The target was a heavy-metal-associated domain-containing protein from Blautia sp.: NKTLVKVTVNVEGMMCGHCEAHVNKAIQAAFGAEDVVSSHENGTTVFSVPEKVDEAKVEEVIKEAGYEFKGITQE

The starting binder was an antibody Fv: VH: QVQLVQSGAEVKKPGASVKVSCKASGYTFTKYDVHWVRQAPGQGLEWMGETMTAPGVETYNEKFKGKATMTRDTSTSTAYMELSSLRSEDTAVYYCTIRNRHRLDRDYWGQGTLVTVSS VL: DIVMTQTPLSLSVTPGQPASISCRSSQSLLASNGDTLLEWYLQKPGQSPKLLIYKLSNLASGVPDRFSGSGSGTDFTLKISRVEAEDVGVYYCFQGYDLPSTFGQGTKLEIK

Computed backbone of the complex, before any changes:
Amino acid sequence: NKTLVKVTVNVEGMMCGHCEAHVNKAIQAAFGAEDVVSSHENGTTVFSVPEKVDEAKVEEVIKEAGYEFKGITQE
Amino acid sequence: QVQLVQSGAEVKKPGASVKVSCKASGYTFTKYDVHWVRQAPGQGLEWMGETMTAPGVETYNEKFKGKATMTRDTSTSTAYMELSSLRSEDTAVYYCTIRNRHRLDRDYWGQGTLVTVSS
Amino acid sequence: DIVMTQTPLSLSVTPGQPASISCRSSQSLLASNGDTLLEWYLQKPGQSPKLLIYKLSNLASGVPDRFSGSGSGTDFTLKISRVEAEDVGVYYCFQGYDLPSTFGQGTKLEIK
């Protein structure tokens, strides 16, 4: 009965659909999330996981992909 | 300086596989995405996909999903593209190319690898 | 897929004269930050392609200033103010805005 955790990451530097796909793939590889949605218009990446993720790891993944980490909310 | 050296030309029969290598030097391999572009004889350029060398994930042009498999080995600074179930239509020159995500004014290309598929 | 359409597909130019190549995209290439994500590549005979212009109008490193790029969100132009013998080859426009990335058909430039 465990409810998924919705993770919202604030990301700067995504400029188009190609950037969104890069971030989606990086998050999927790091956390196993399959329904990652990134929006360059909103500056966000949203995904769901069974348990809260390590926020420092999320920051690392975003920076390694070449974008700026600007915050995170997990609910 | 920055250099991409590709493996040599290959002649294959239909149904076979080929694995093209692209060895990088002169830069930090994990800082660049590696793209693959093909050019059939007398034809234009076609983007096939890319490998993000860190974290090591691939994005394929849907046209080549199932045909191409892109991988890399960070210990040897080498990107690979394997083409399976070769057909005569796969005859082409295959290029690897890189672009720094933050220095957009420069690109580097391998010399190209001719893959010929003939019966 | 974003379709990139070049005109003309072939061009013969007297040395020293200007040349102009058009490219049209099936969708806007205008990114959210105001950049237009349109590139031009040149493939000289027997060579690998090489970047000429990125983000619509910026010259790549080492490209002479007789090359220029301009355009709007869907209509783009590459100009060479004075064509030289070294400019012979096939010119491609390219978009990296959406996946899959796509090239135009190419424009072959020859000296007459």
């Amino acid at each position: 009965n465990k409810t998924l955790v919705k993770v919202t990451v604030n990301v700067e530097g995504m400029m188009c659909g190609h950037c969104e796909a890069h971030v989606n793939k990086a998050i999927q590889a790091a956390f196993g999330a399959e329904d990652v949605v990134s929006s360059h218009e909103n500056g966000t990446t949203v995904f769901s996981v069974p348990e809260k993720v390590d926020e420092a790891k999320v920051e690392e993944v975003i920076k390694e992909a070449g974008y700026e980490f600007k915050g995170i909310t997990q609910e | 300086q920055v250099q991409l050296v590709q493996s040599g030309a290959e002649v294959k029969k239909p149904g076979a596989s080929v694995k093209v290598s692209c060895k990088a030097s002169g830069y930090t391999f994990t800082k660049y995405d590696v793209h693959w572009v093909r050019q059939a004889p007398g034809q234009g350029l076609e983007w096939m996909g890319e490998t993000m060398t860190a974290p090591g994930v691939e994005t394929y042009n849907e046209k080549f999903k199932g045909k191409a498999t892109m991988t890399r080995d960070t210990s040897t600074s080498t990107a690979y593209m394997e083409l399976s179930s070769l057909r005569s239509e796969d005859t082409a020159v295959y290029y690897c190319t890189i672009r720094n995500r933050h220095r957009l004014d420069r690109d580097y290309w391998g010399q190209g690898t001719l893959v010929t598929v003939s019966s | 897929d974003i379709v990139m359409t070049q005109t003309p597909l072939s061009l013969s130019v007297t040395p020293g004269q200007p040349a102009s190549i058009s490219c049209r995209s099936s969708q806007s290439l205008l990114a959210s930050n105001g950049d237009t994500l349109l590139e031009w590549y040149l493939q000289k005979p027997g060579q690998s392609p090489k970047l000429l212009i990125y983000k619509l109008s910026n010259l790549a490193s080492g490209v002479p200033d007789r090359f220029s790029g301009s355009g709007s969100g869907t209509d783009f132009t590459l100009k060479i103010s004075r064509v030289e013998a070294e400019d012979v080859g096939v010119y491609y426009c390219f978009q990296g805005y959406d996946l899959p990335s796509t090239f135009g058909q190419g424009t072959k430039l020859e000296i007459k």

The site comprised target loop residues M14, M15, C16, H40, G66 and Y67, and helical residues G17, H18, A21, H22, K25, A26, A29, E64 and A65. At the start, the light chain covered target M15 through H18, while the heavy chain met target H18, H22 and E64. Numbering is sequential along each chain and follows no antibody scheme. All structures and binding outcomes here were computed, not measured.

## Candidate 1

The swaps were heavy-chain R101K with light-chain L37V and S101R. The arginine had hydrogen-bonded to the backbone of target E64, the leucine had rested against target C16, and the serine had grazed target H18. Computed binding went down, so the starting Fv remained the working design. The candidate could not be placed reliably on the target, leaving the cause unclear.

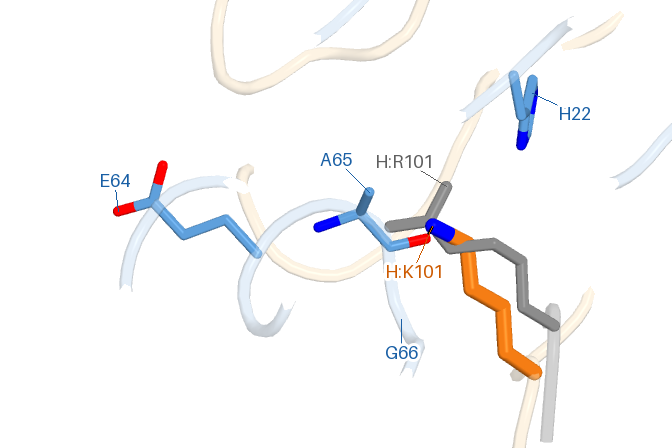
Heavy-chain R101K near target H22, E64, A65 and G66, with the old side chain gray, the new one orange and target residues blue. Dashes in these pictures mark polar contacts in a single prediction; a bond that most other predictions lack is treated as absent in the text.

## Candidate 2

Light-chain L99Y and S101D changed two CDR-L3 residues facing target H18, the leucine in contact and the serine only just within reach. The pair was predicted to be neutral and was not kept. The tyrosine met target H18 and A21, and the aspartate hydrogen-bonded to H18, but these contacts brought no net gain.

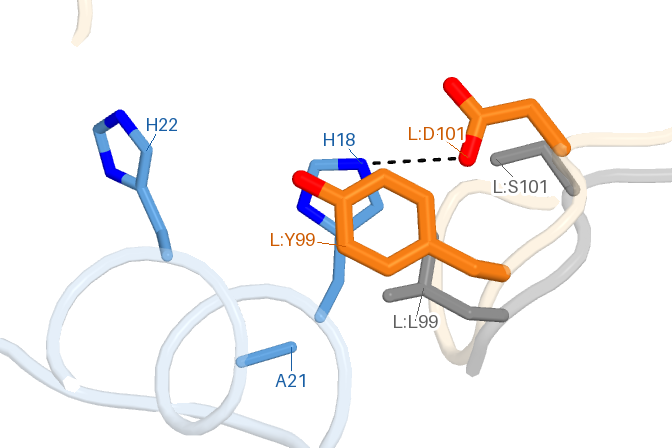
Light-chain L99Y and S101D with target H18, A21 and H22.

## Candidate 3

Heavy-chain H35L and E50S replaced a CDR-H1 histidine that skimmed target H18 and a CDR-H2 glutamate that hydrogen-bonded to it. This candidate underperformed in silico and was dropped. No dependable bound structure emerged. Serine may have been too short to preserve the glutamate's bond, although neither swap was tested alone.

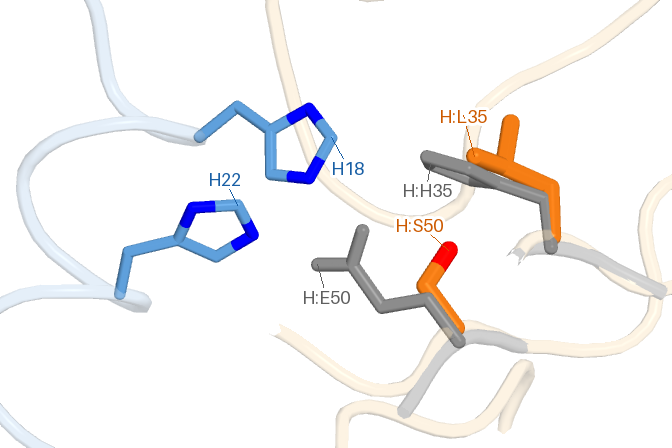
Heavy-chain E50S and H35L, laid onto the earlier design's pose, with target H18 and H22.

## Candidate 4

Heavy-chain P55L came with light-chain T36S. The proline, in CDR-H2, had only brushed target A26 and A29, and the CDR-L1 threonine had no lasting target contact. Computed binding went up, and both swaps entered the working design. The leucine settled against target A26, E64 and A65, while the serine stayed out of contact. A larger nonpolar side chain covering two helical alanines was the likelier explanation, though its effect was not isolated.

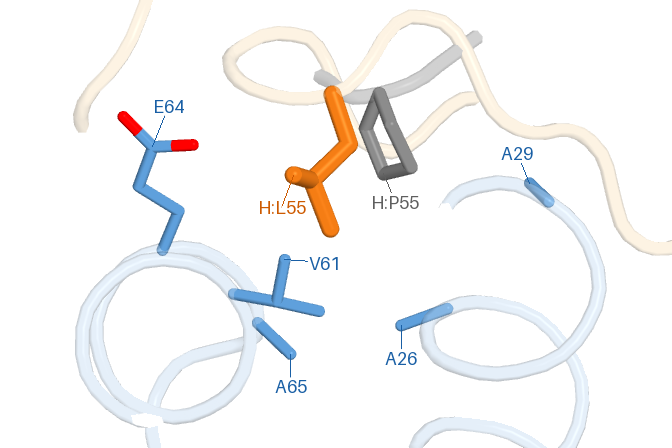
Heavy-chain P55L among target A26, A29, V61, E64 and A65.

## Candidate 5

Heavy-chain H102N altered a CDR-H3 residue at the edge of target G66, and light-chain A31W enlarged a CDR-L1 residue lying against target M15. The combination was computed to be unfavorable and was discarded. The asparagine found no regular partner. The tryptophan reached target M15, C16 and H40, and heavy-chain T59 met target K25. However, target M15 lost its backbone hydrogen bond with light-chain S32 and its contact with light-chain N33, suggesting that the bulky ring disturbed the loop's fit.

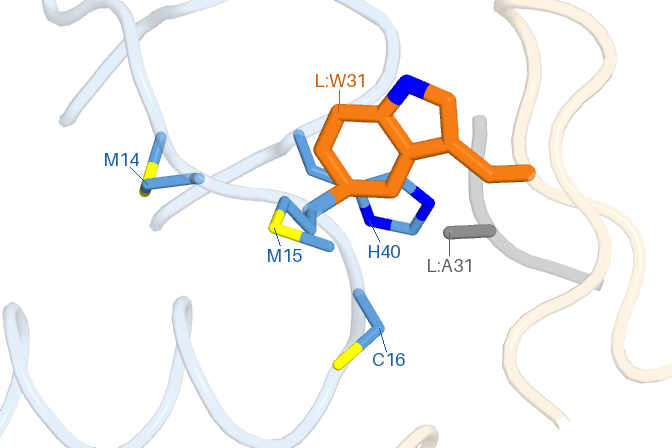
Light-chain A31W with target M14, M15, C16 and H40.

## Candidate 6

Heavy-chain E58S and H102K replaced residues in marginal contact with target K25 and G66, respectively. Computed binding stayed about level, and neither swap was retained. The serine remained on the fringe of target K25, and the new lysine made no consistent contact, so probably little had changed at the interface.

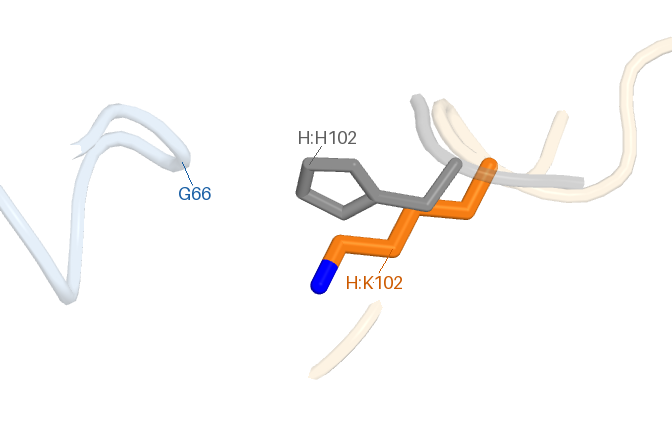
Heavy-chain H102K and target G66.

## Candidate 7

Light-chain Y97W was tested alone. This CDR-L3 tyrosine had leaned on target C16 while its backbone hydrogen-bonded to the backbones of target G17 and H18. The swap was predicted to be neutral, and tyrosine stayed. Tryptophan preserved those interactions and added contact with target G17 and H40. The backbone bonds, available to either residue, may have mattered more than ring size.

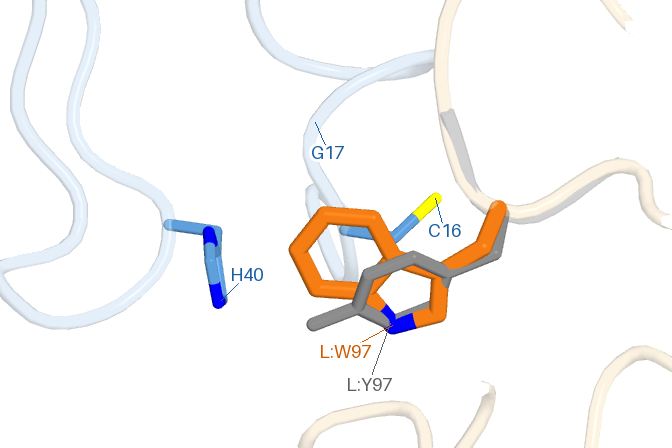
Light-chain Y97W beside target C16, G17 and H40.

## Candidate 8

Heavy-chain V57L and D107Q were made together. The CDR-H2 valine had sat against target K25 and A29, whereas the CDR-H3 aspartate had no stable target partner. The candidate outperformed the working design in silico and replaced it. Leucine kept the valine's partners, glutamine remained unengaged, and heavy-chain E58 gained a backbone hydrogen bond to target K25. The longer leucine may have seated the loop better, but removing the aspartate's charge could also have contributed.

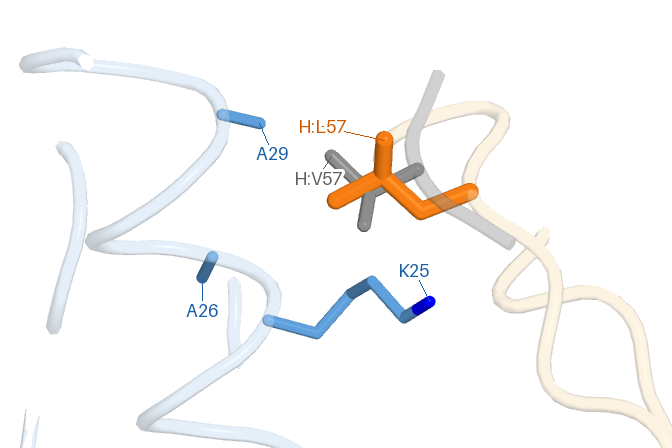
Heavy-chain V57L with target K25, A26 and A29.

## Candidate 9

Light-chain S101L replaced the small polar residue that had grazed target H18. This single swap was predicted to be beneficial and was carried forward. The leucine pressed against target H18, as heavy-chain E50 now did too, and light-chain D98 met target G17. Light-chain G96 lost its backbone hydrogen bond to target H18, but closer enclosure of the histidine ring apparently outweighed that loss.

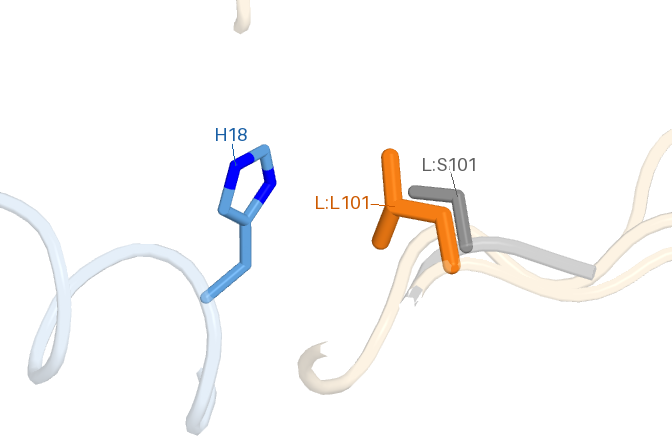
Light-chain S101L next to target H18.

## Candidate 10

Heavy-chain E50N and E58Q were combined with light-chain Y97W. E50 had lain against target H18 and H22 and hydrogen-bonded to both, E58 had its backbone bond to target K25, and Y97 had engaged target C16 through H18. Computed binding went down, and the working design stood. The asparagine scarcely reached either histidine, while glutamine kept the backbone bond and tryptophan behaved as in candidate 7. That pointed, by inference, to the loss of the glutamate's reach and charge at heavy-chain position 50.

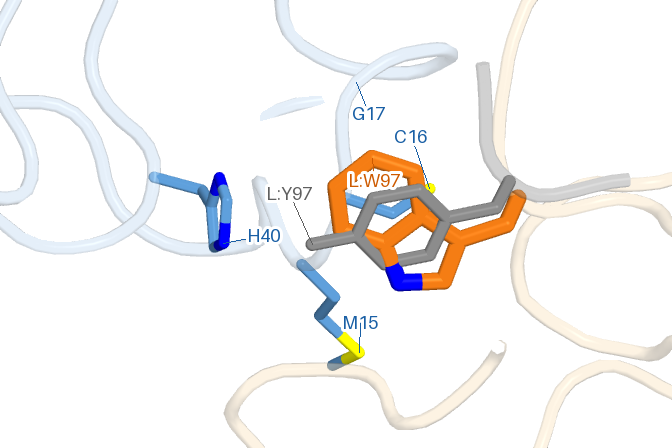
Light-chain Y97W with target M15, C16, G17 and H40.

## Candidate 11

Light-chain L56A changed a CDR-L2 residue with no persistent target contact, and light-chain D98N changed one resting on target G17. Together they made little difference in silico and were set aside. The alanine was likewise out of contact, and the asparagine only skirted target G17 and H18, suggesting that the aspartate's contact was dispensable.

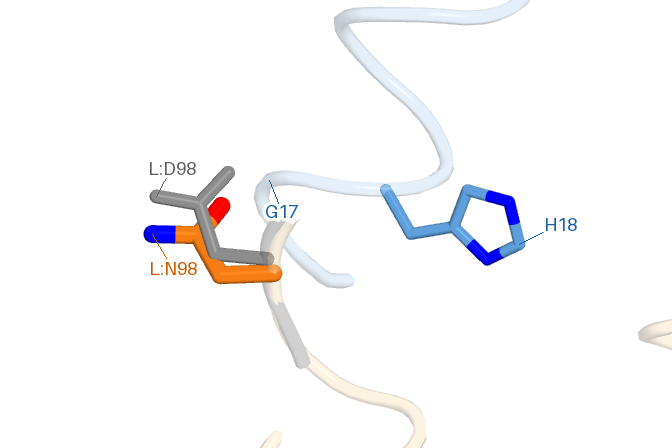
Light-chain D98N near target G17 and H18.

## Candidate 12

Heavy-chain E58S and light-chain D98N returned alongside heavy-chain R106F. The glutamate had made a backbone bond to target K25, the aspartate had touched target G17, and the CDR-H3 arginine had no regular target contact. The set was computed to be favorable, and all three swaps were adopted.

Serine kept the backbone bond, asparagine now hydrogen-bonded to the backbone of target G17, and phenylalanine stayed off the target. Heavy-chain L104 gained contact with target M15, while heavy-chain R101 lost a hydrogen bond to target Y67. Since E58S and D98N had each appeared in neutral candidates, R106F may have helped by reshaping CDR-H3, but a joint effect was also possible.

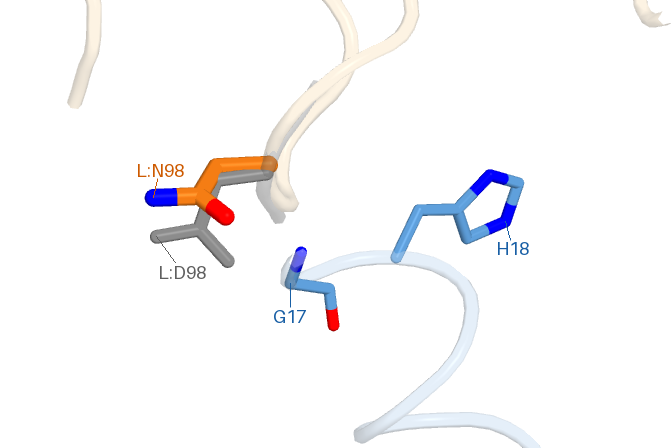
Light-chain D98N with target G17 and H18.

## Candidate 13

The swaps were heavy-chain L55I and R101D with light-chain A31W. The leucine had covered target E64 and A65, the arginine had by now come to lie on target G66, and the alanine had met target M15. Computed binding went down sharply, and none was kept.

Isoleucine contacted target A26 instead, aspartate hardly reached target A65 and Y67, and tryptophan stayed on M15. Contacts from heavy-chain L104 to target M15 and light-chain L37 to target C16 disappeared. Placing a short acidic residue near target E64 was a plausible cause, but all three swaps could have contributed.

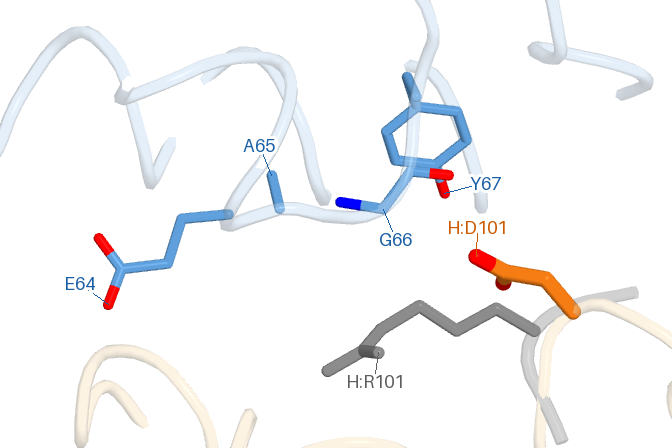
Heavy-chain R101D with target E64, A65, G66 and Y67.

## Candidate 14

Heavy-chain R103E reversed the charge of a CDR-H3 residue lacking steady target contact, and light-chain A31M lengthened the residue on target M15. The pair was predicted to be beneficial and joined the working design. Methionine kept the M15 contact, and glutamate made none. Contact was lost between heavy-chain L104 and target M15 and between light-chain L37 and target C16, and heavy-chain E50 no longer nestled against target H22. The contacts did not explain the gain, though a flexible methionine may have suited target M15.

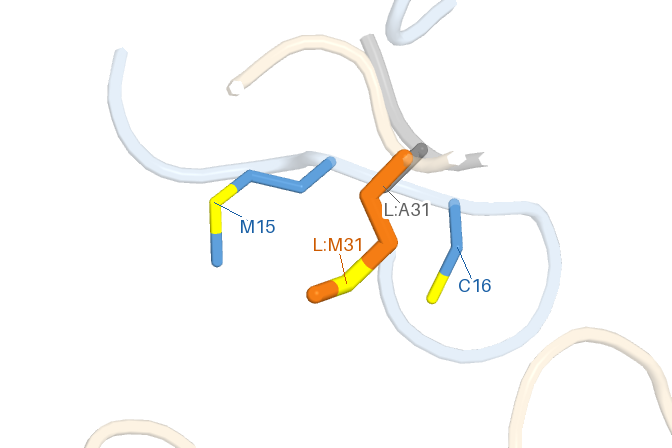
Light-chain A31M beside target M15 and C16.

## Candidate 15

Heavy-chain M52T replaced the CDR-H2 methionine spanning target H22 and K25. The swap was predicted to be deleterious, so methionine stayed. Threonine made only glancing contact with target H22, probably because its short, branched side chain could not stretch along the helix.

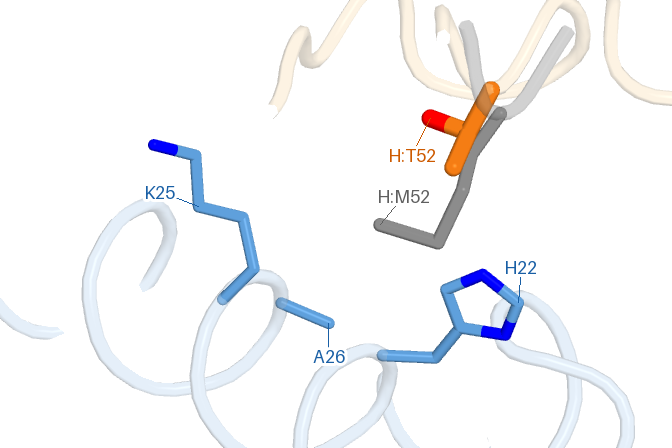
Heavy-chain M52T with target H22, K25 and A26.

## The final design and what the target favored

Candidate 14 was the best overall, far outperforming the start in silico with a confidently predicted interface: VH: QVQLVQSGAEVKKPGASVKVSCKASGYTFTKYDVHWVRQAPGQGLEWMGETMTALGLSTYNEKFKGKATMTRDTSTSTAYMELSSLRSEDTAVYYCTIRNRHELDFQYWGQGTLVTVSS VL: DIVMTQTPLSLSVTPGQPASISCRSSQSLLMSNGDSLLEWYLQKPGQSPKLLIYKLSNLASGVPDRFSGSGSGTDFTLKISRVEAEDVGVYYCFQGYNLPLTFGQGTKLEIK

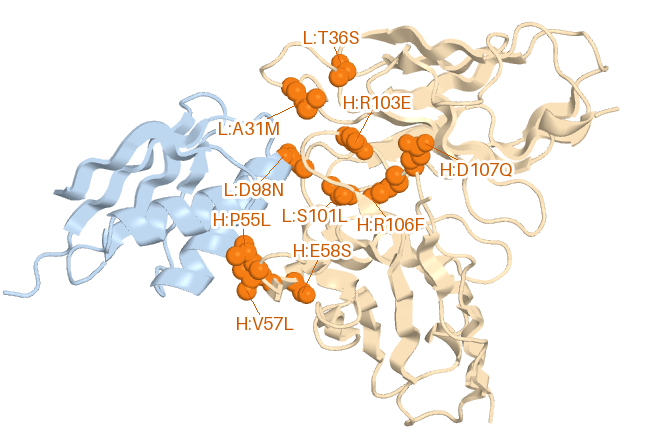
The whole final complex, with the target pale blue, the binder pale orange and side chains that differ from the start as orange spheres.

Around target H18 and H22, the predictions favored a hydrogen-bonding glutamate at heavy-chain position 50 amid nonpolar side chains: light-chain L99 and L101 on H18, and the long heavy-chain M52 across H22 and K25. Leucines at heavy-chain positions 55 and 57 appeared to suit the patch around target A26, A29 and A65, although each arrived with another swap. Heavy-chain R101 finished against target H22 and Y67, hydrogen-bonded to the A65 backbone.

Along target M15 through H18, the predictions favored preserving the backbone bonds of light-chain S32 and Y97, with tryptophan also tolerated at 97. Light-chain M31 and N33 covered target M15, and light-chain N98 bonded to the target G17 backbone. Heavy-chain position 58 kept its backbone bond to target K25 with glutamate, glutamine or serine.

The predictions argued most directly against shortening heavy-chain M52. Every candidate that replaced heavy-chain E50 or R101, or put tryptophan at light-chain position 31, also underperformed in silico, though always alongside other swaps. Overall, they favored moderately sized nonpolar side chains that added contact while leaving the central hydrogen bonds intact.